The target is a DUF3224 domain-containing protein from Rhodospirillales.

Target sequence: MDDGTDGRATVRASGGFEVTLTPQATGEAGGGSGEGAKLGRMILDKRFQGDLEGTSEGEMLTAMAPVQGSAAYVAVERFSGTLHGRSGGFALVHRGVMDRGGQSLSITIVPDSGTGALTGIRGVMGISIAEGRHSYTLDYSLPDTPAP

Starting antibody Fv, with chains H: and L: each numbered sequentially (target residues take no prefix): VH: QVQLQQSDAELVKPGASVKISCKASGYDFSKEFIHWVKQKPEQGLEWIGYIYPETDTTKYNEKFKGKATLTADKSSSTAYMQLNSLTSEDSAVYFCKMWGADYWGQGTTLTVSS VL: DIVMTQSQKFMSTSLGNRVSVTCKASQNIRKFLAWFQQKPGQSPKTLIYSANNRQSGVPDRFTGSGSGTDFTLTINNVQSEDLAEYFCQQSYSTPYTFGGGTKLEIK

Modelled complex:
């Protein structure tokens, strides 16, 4: 499985973030039907610290199954700030699935979404959540990174 | 039982340097940001900076660049703050704090007196 | 630097009352704001993070509200142990600045 770097050497960035999820009251799909999965919409805001410094903003769509611990979400977000001192931005796309507490999560940099000194960035993000603490790793490459 | 234990109070002369320690226990030291905060009774709280021990990444309040140097020793699970060229304006209580969780060190009082 | 202003330096109240401590940011900080309590001779303690999320172990009589530039910490049913100084801190942009503090006194 490629990590989105097209065979170029990757660099790992690490740090933490704060996140706020704001439920949206609109969208009749969210709660009007009464059976099955309950759909939701949220606005997300993040503040990153560490190797990423800056903020992101985005949107999340959720589906919550009636069985506890089973749900899914998709999200897109746009980061603006610095990565290892390089100024710019990029977008991320999320796909998360929870199956009775078991979790499968994919977070990838949207191709060609890099700006400024981050133009051409590719990569994959991992996140970890423990008692309100959120951490990340981003394995990324840039066009001028030598192939190994 | 997460704990941050800071070094004892210091009485030092102007122009000296001091190194304040913050020993962590009860968690994975490398995975948590340690922030440092200065408190003076009449001037309130000031954020000094942080260190991320996993990567030794630091970030400083510009006001404290050159004054403070943040380091971490993963083998002893200890974060350090060195303060240089001390003046009476550096007399304060200094706290270390784990980011995100409610764990603060007990504070280290620094008195700079001629 | 983002300036955090707590306009009330001192507040006085009686047991059982409701009090509100305010904090104003010099620019939009979204919800990246925390509230701390510091009792005399002690380290600060986090009460609220992300503007309105109560830290684990904090009594529900403490609530946070607001976003953008105007934030409020509300203490309902004030208890004697609430005698403390209260600070806000923004985490939107470095340096992560604090408000000047509000001392709550109980008459």
């Amino acid at each position: 499985m490629d990590d989105g770097t097209d065979g170029r050497a990757t660099v790992r960035a690490s740090g933490g973030f704060e996140v706020t999820l704001t439920p949206q009251a609109t969208g009749e799909a969210g709660g009007g039907s009464g059976e099955g999965a309950k759909l939701g919409r949220m606005i997300l805001d993040k503040r990153f610290q560490g190797d990423l410094e800056g903020t992101s903003e985005g949107e999340m769509l959720t589906a919550m199954a009636p069985v506890q611990g089973s749900a899914a979400y998709v999200a897109v977000e746009r980061f603006s700030g610095t990565l290892h001192g390089r100024s710019g931005g990029f977008a991320l796309v999320h796909r998360g699935v929870m199956d009775r507490g078991g979790q499968s999560l994919s977070i990838t940099i949207v191709p060609d979404s890099g700006t400024g000194a981050l133009t051409g960035i590719r990569g994959v993000m991992g996140i970890s959540i423990a008692e309100g603490r959120h951490s990340y790793t981003l394995d990324y490459s840039l066009p001028d990174t030598p192939a190994p | 039982q997460v704990q941050l234990q800071q070094s004892d109070a210091e009485l030092v002369k102007p122009g000296a340097s001091v190194k304040i320690s913050c020993k962590a226990s009860g968690y994975d030291f490398s995975k948590e940001f340690i922030h440092w905060v200065k408190q003076k009774p009449e001037q309130g709280l000031e954020w000094i900076g942080y260190i991320y021990p996993e990567t030794d990444t630091t970030k400083y309040n510009e006001k404290f660049k050159g004054k403070a140097t943040l380091t971490a020793d993963k083998s002893s699970s200890t974060a350090y703050m060195q303060l240089n060229s001390l003046t009476s304006e550096d007399s304060a209580v200094y706290f270390c704090k784990m980011w995100g969780a409610d764990y603060w060190g007990q504070g280290t009082t620094l008195t700079v007196s001629s | 630097d983002i300036v955090m202003t707590q306009s009330q330096k001192f507040m006085s109240t009686s047991l059982g009352n409701r009090v509100s401590v305010t904090c104003k940011a010099s620019q939009n900080i979204r919800k990246f704001l925390a509230w701390f309590q510091q009792k005399p001779g002690q380290s600060p303690k986090t009460l609220i993070y992300s503007a309105n999320n109560r830290q684990s172990g904090v009594p529900d009589r403490f609530t946070g509200s607001g976003s953008g530039t105007d934030f409020t910490l509300t203490i309902n049913n004030v208890q004697s142990e609430d005698l403390a100084e209260y600070f806000c801190q923004q985490s939107y942009s470095t340096p992560y600045t604090f408000g000047g503090g509000t001392k709550l006194e109980i008459k």

Every structure and binding effect described here is computed, not measured.

## Design 1

Is H:Glu32Tyr/H:Thr55Ser/L:Asn53Lys worth synthesizing for tighter binding than the starting reference?

Prediction: Yes, it likely binds better, and it becomes the reference. In CDR-H1, H:Tyr32 gives up the glutamate's salt bridge to Arg133 but still packs against that residue and hydrogen-bonds to the Glu131 backbone. H:Ser55 in CDR-H2 only grazes Ser14, and L:Lys53 in CDR-L2 comes just within reach of Thr20. No single mutation can be credited.

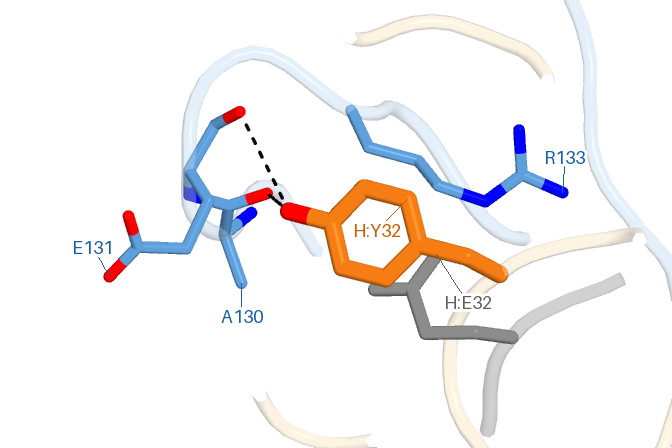
H:Glu32Tyr beside Ala130, Glu131 and Arg133, with the old side chain gray, the new one orange and target residues blue. These views use one predicted model apiece and draw its polar contacts as dashes; the description keeps to bonds found in a majority of the models.

## Design 2

Can H:Phe33Ile be regarded as beneficial for engaging the target?

Prediction: Yes, it is expected to help, and it is carried forward. The CDR-H1 phenylalanine lies against Gly15, Gly16, Gln49 and Gly50, whereas isoleucine packs only on Gln49. The smaller side chain may let CDR-H2 settle closer: H:Tyr52 gains hydrogen bonds to Ser14 and the Gly15 backbone, and H:Tyr50 packs against Glu53, although some contacts elsewhere lapse.

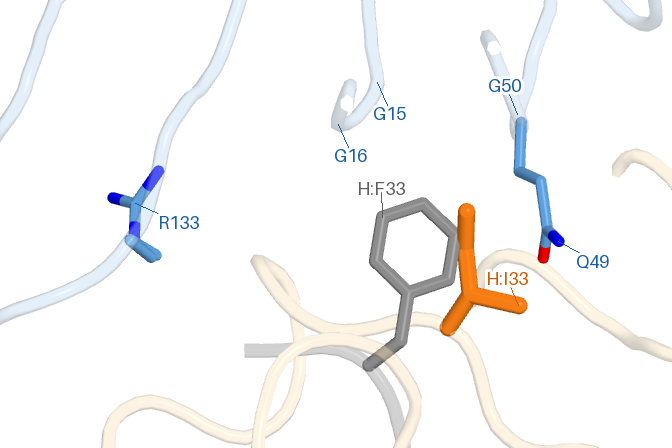
H:Phe33Ile with Gly15, Gly16, Gln49, Gly50 and Arg133.

## Design 3

Up, down or flat: how does H:Ser55Leu affect binding?

Prediction: Sharply down, so the reference stays. In the current reference, H:Ser55 hydrogen-bonds to Asp51. Leucine cannot, and merely brushes Arg12, Ser14 and Asp51, while H:Lys59 loses its hold on Glu53 and Thr82. A hydrophobic side chain probably suits this polar spot poorly.

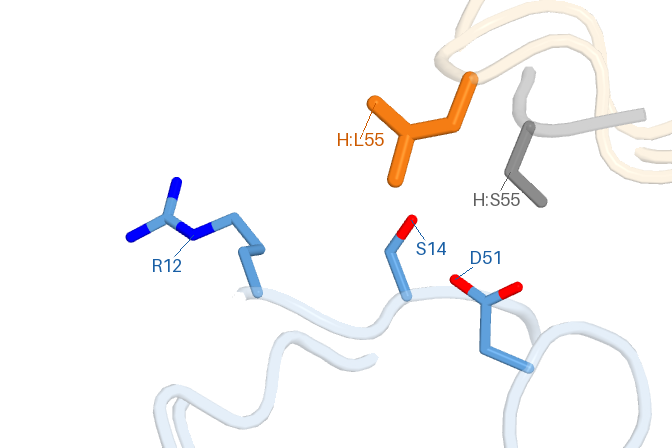
H:Ser55Leu near Arg12, Ser14 and Asp51.

## Design 4

What is the binding verdict on L:Arg30Gln/L:Ser50Tyr/L:Tyr92Trp?

Prediction: Strongly unfavorable, and the mutations are dropped. Glutamine in CDR-L1 still touches Asp45 but lacks the charge for the arginine's salt bridges to Asp45 and Glu57. L:Tyr50 in CDR-L2 replaces a hydrogen bond to Glu18 with packing, and L:Trp92 in CDR-L3 rests on Thr55 as the tyrosine does. The lost polar pairings are plausible causes, though none is tested alone.

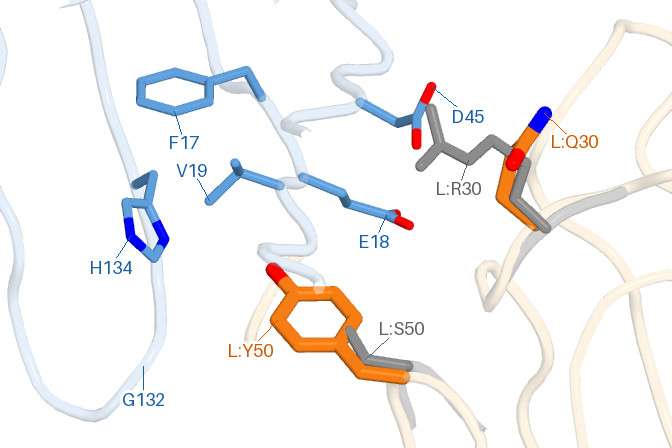
L:Arg30Gln and L:Ser50Tyr near Glu18, Val19 and Asp45, with the old binder superimposed on the new pose.

## Design 5

Does H:Thr57Asp/L:Arg30Ser/L:Tyr92Thr outperform the reference?

Prediction: No, it falls far short and is discarded. The modelled placement is too uncertain to read new contacts. In the reference, H:Thr57 in CDR-H2 hydrogen-bonds to Asp51, L:Arg30 pairs with Asp45 and Glu57, and L:Tyr92 covers Thr55. An aspartate might repel Asp51, while the shorter light-chain residues may forfeit salt bridges and packing.

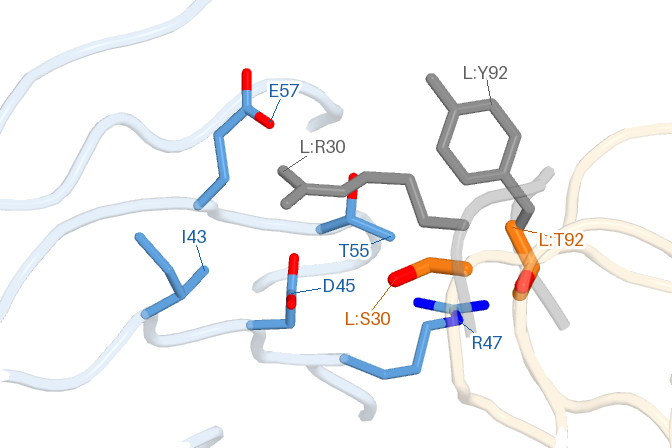
L:Arg30Ser and L:Tyr92Thr near Asp45, Arg47, Thr55 and Glu57.

## Design 6

Is H:Tyr50Phe/H:Thr57Arg/L:Phe32Leu worth making for tighter binding?

Prediction: No, it probably binds far worse, and the reference stands. No reliable pose emerges. Phenylalanine lacks the hydroxyl through which H:Tyr50 bonds to Glu53 and the Gly50 backbone. Arginine is much longer than the threonine serving Asp51, and leucine removes the CDR-L1 ring lying across Asp45, Lys46 and Arg47. Any of these could contribute.

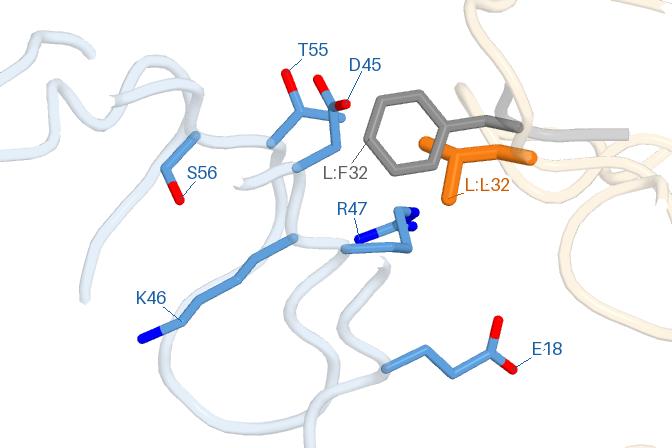
L:Phe32Leu near Glu18, Asp45, Lys46 and Arg47.

## Design 7

Does H:Ser55His/H:Trp99Leu/L:Lys31Pro benefit target engagement?

Prediction: No, it is expected to be detrimental and is not kept. H:His55 preserves the hydrogen bond to Asp51, and L:Pro31 packs on Asp45, whereas the lysine skims Thr20 and Thr22. In CDR-H3, tryptophan spans Gly16, Phe17, Glu18 and Gln49; leucine retains only Gln49, while its backbone bonds to Arg133. Losing the broad ring may explain the decline, but that change is not isolated.

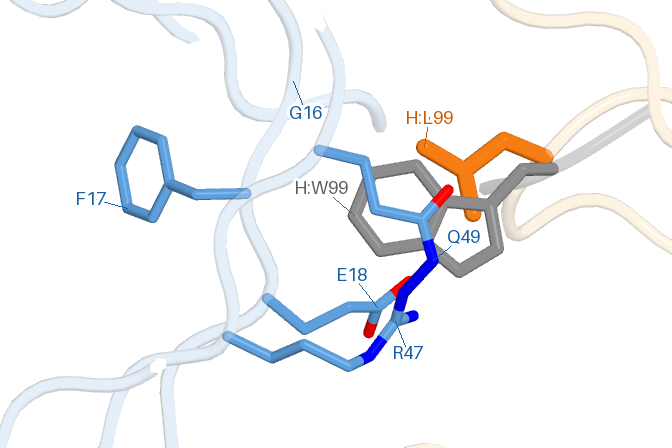
H:Trp99Leu with Gly16, Phe17, Glu18, Arg47 and Gln49.

## Design 8

Does L:Tyr96Asn move binding up, move it down or leave it flat?

Prediction: About flat, so the reference is unchanged. This CDR-L3 tyrosine hydrogen-bonds to Glu53, while the shorter asparagine makes only glancing contact with Arg47 and Gln49. The bond to Glu53 appears dispensable, or is perhaps offset by a new one between L:Ser91 and Glu18.

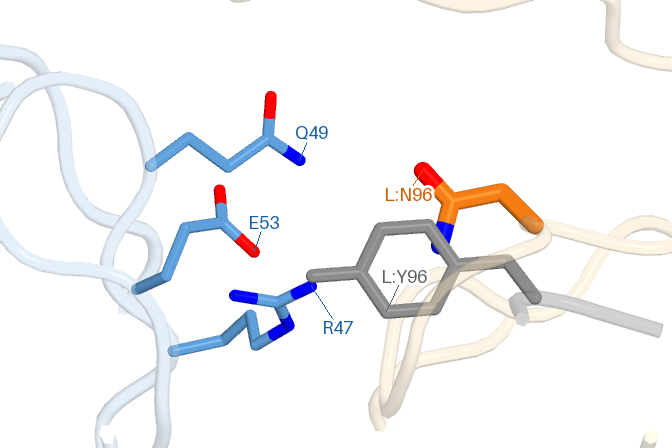
L:Tyr96Asn near Arg47, Gln49 and Glu53.

## Design 9

What is the verdict on H:Tyr50Val?

Prediction: Unfavorable, with much weaker modelled binding, so tyrosine stays. Its ring packs against Gln49 and Glu53, and its hydroxyl bonds to Glu53 and the Gly50 backbone. Valine makes no lasting contact, and H:Lys59 also lets go of Glu53 and Thr82. This position seems to need reach and a polar tip.

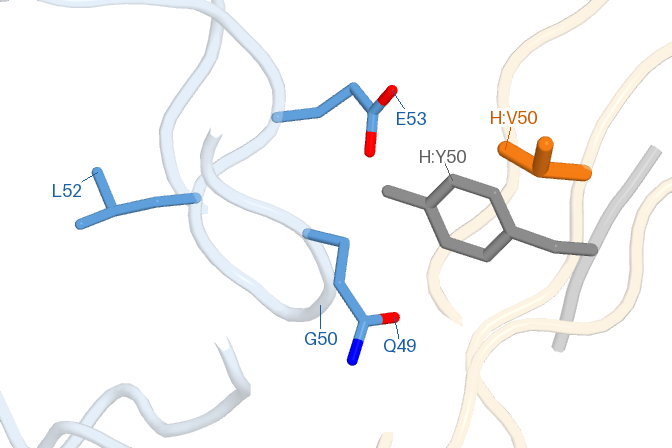
H:Tyr50Val near Gln49, Gly50, Leu52 and Glu53.

## Design 10

Is it fair to say that H:Tyr52Glu outperforms the reference?

Prediction: No, it underperforms and is set aside. Glutamate keeps the contacts with Ser14 but loses the tyrosine's packing on Gly15, Gly50 and Asp51 and its bond to the Gly15 backbone. It also brings negative charge close to Asp51, which probably adds repulsion.

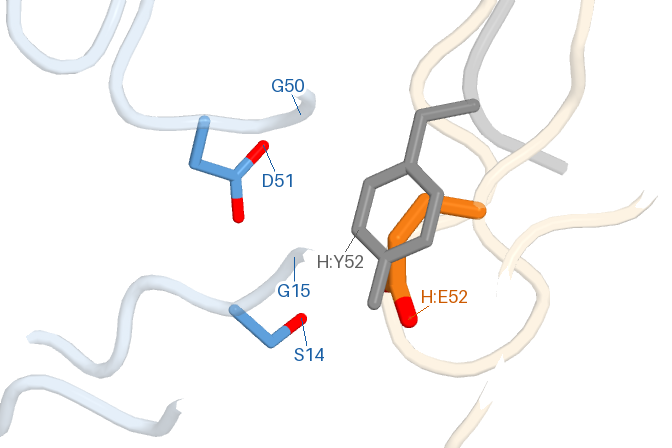
H:Tyr52Glu with Ser14, Gly15, Gly50 and Asp51.

## Design 11

If tighter binding is the goal, is H:Tyr52Glu/L:Tyr49Val/L:Ser91Tyr worth synthesizing?

Prediction: No, it likely binds much more weakly, and the reference remains. The model finds no dependable arrangement. In the reference, framework residue L:Tyr49 just reaches Glu18, and L:Ser91 in CDR-L3 lightly touches Arg47. The drop exceeds that of H:Tyr52Glu alone, suggesting a further light-chain cost, perhaps crowding by L:Tyr91.

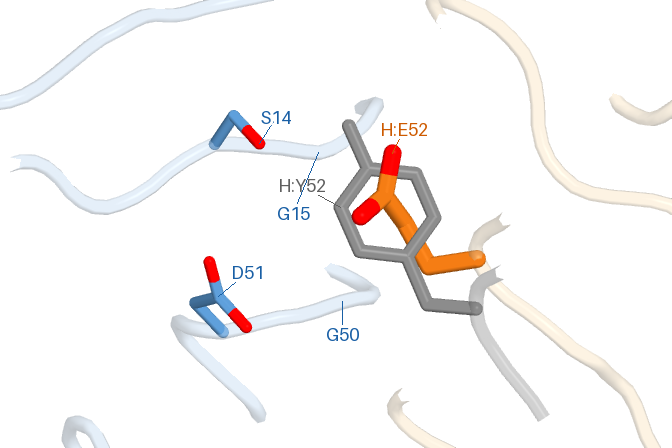
The H:Tyr52Glu mutation of this design, near Ser14, Gly15, Gly50 and Asp51.

## Design 12

Can H:Tyr52Lys be considered beneficial?

Prediction: No, it is computed to be highly detrimental and is dropped. Lysine holds Ser14 and forms a salt bridge with Asp51, but the ring's contacts with Gly15 and Gly50 vanish. H:Ser55 loses its bond to Asp51, and H:Lys59 leaves Glu53 and Thr82. Complementary charge apparently cannot repay the disturbance to neighboring contacts.

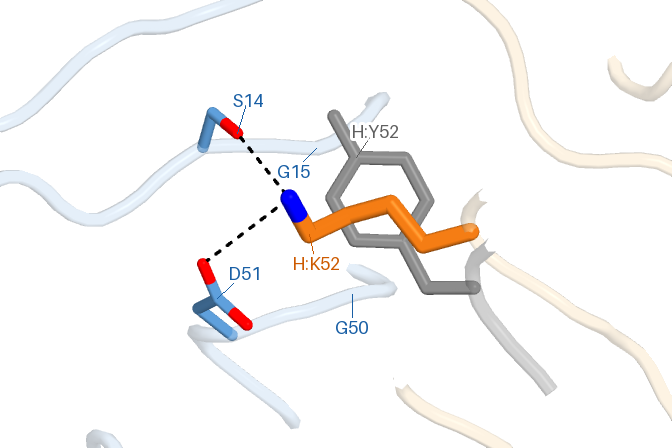
H:Tyr52Lys with Ser14, Gly15, Gly50 and Asp51.

## Design 13

Up, down or flat: what does L:Tyr96Phe do to binding?

Prediction: Up, and this design becomes the reference. Removing the hydroxyl ends the hydrogen bond to Glu53, and the ring now packs against Arg47. Since asparagine also loses that bond but brings no gain, the benefit probably comes from the aromatic face meeting the arginine.

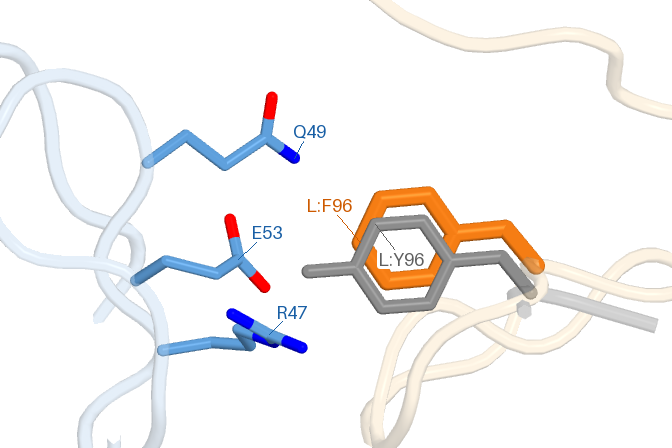
L:Tyr96Phe near Arg47, Gln49 and Glu53.

## Design 14

What is the binding verdict on H:Tyr32Asp/H:Tyr52Gln/L:Arg30Lys?

Prediction: Favorable, with stronger modelled binding, and all three are carried forward. H:Asp32 gives up the tyrosine's contacts with Arg133 and finds no stable partner. H:Gln52 trades ring packing for hydrogen bonds to Asp51 and the Ser14 backbone, keeping the bond to the Ser14 side chain. L:Lys30 preserves the salt bridges to Asp45 and Glu57, and L:Ser91 gains a bond to Glu18. A neutral amide may suit H:52 better than either charge, though its contribution is not isolated.

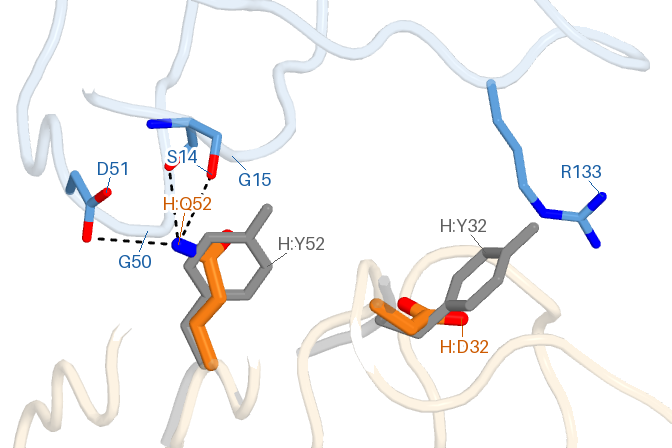
H:Tyr52Gln and H:Tyr32Asp with Ser14, Gly15, Gly50, Asp51 and Arg133.

## Design 15

Does L:Phe32Tyr outperform the reference?

Prediction: No, it underperforms, so phenylalanine stays. Tyrosine keeps the packing on Glu18, Asp45, Lys46 and Arg47 and adds hydrogen bonds to the Asp45 side chain and the Asp45 and Lys46 backbones. However, H:Gln52 loses its bonds to Asp51 and the Ser14 backbone, and the L:Ser91 backbone releases Arg47. Accommodating the hydroxyl may shift the antibody at the expense of other contacts.

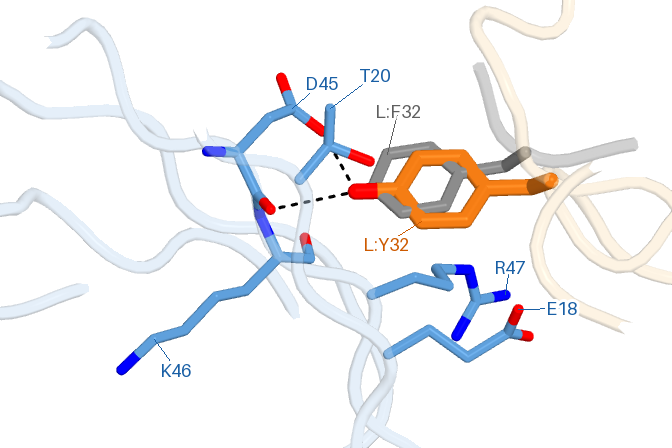
L:Phe32Tyr with Glu18, Thr20, Asp45, Lys46 and Arg47.

## What this target wants

The best design overall is Design 14, predicted to bind far better than the start, with a confidently modelled interface. It carries H:Glu32Asp/H:Phe33Ile/H:Tyr52Gln/H:Thr55Ser/L:Arg30Lys/L:Asn53Lys/L:Tyr96Phe.

Final sequence: VH: QVQLQQSDAELVKPGASVKISCKASGYDFSKDIIHWVKQKPEQGLEWIGYIQPESDTTKYNEKFKGKATLTADKSSSTAYMQLNSLTSEDSAVYFCKMWGADYWGQGTTLTVSS VL: DIVMTQSQKFMSTSLGNRVSVTCKASQNIKKFLAWFQQKPGQSPKTLIYSANKRQSGVPDRFTGSGSGTDFTLTINNVQSEDLAEYFCQQSYSTPFTFGGGTKLEIK

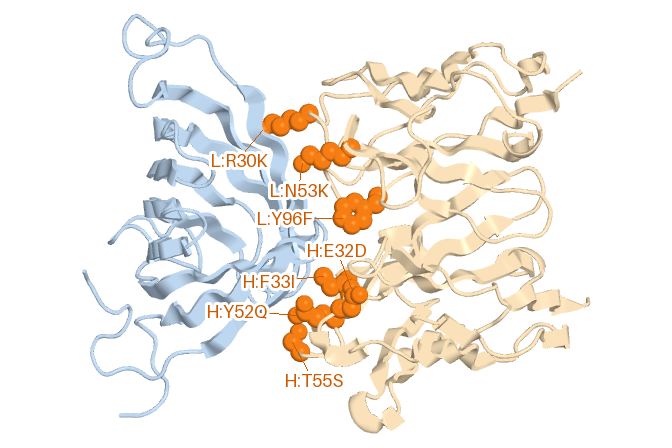
The final complex, with the target pale blue, the binder pale orange and side chains that differ from the start as orange spheres.

On the heavy chain, the predictions favor uncharged hydrogen-bonding residues around Asp51: H:Gln52, H:Ser55 and H:Thr57. They favor H:Tyr50 reaching Gly50 and Glu53, and the compact H:Ile33 against Gln49, which also bonds to H:His35. H:Trp99 supplies a broad ring over Gly16 and Phe17, while contact between H:32 and Arg133 appears optional.

On the light chain, they favor positive charge at L:30 facing Asp45 and Glu57, and phenylalanines at L:32 and L:96 against Arg47. The small L:Ser50 and L:Ser91 bond to Glu18, and L:Tyr92 covers Thr55. Support for several of these preferences comes only from modelled contacts or combined mutations.

The predictions argue against glutamate or lysine at H:52, leucine at H:55, valine at H:50 and an added hydroxyl at L:32. A new salt bridge or hydrogen bond is not expected to guarantee a gain when neighboring contacts are lost with it.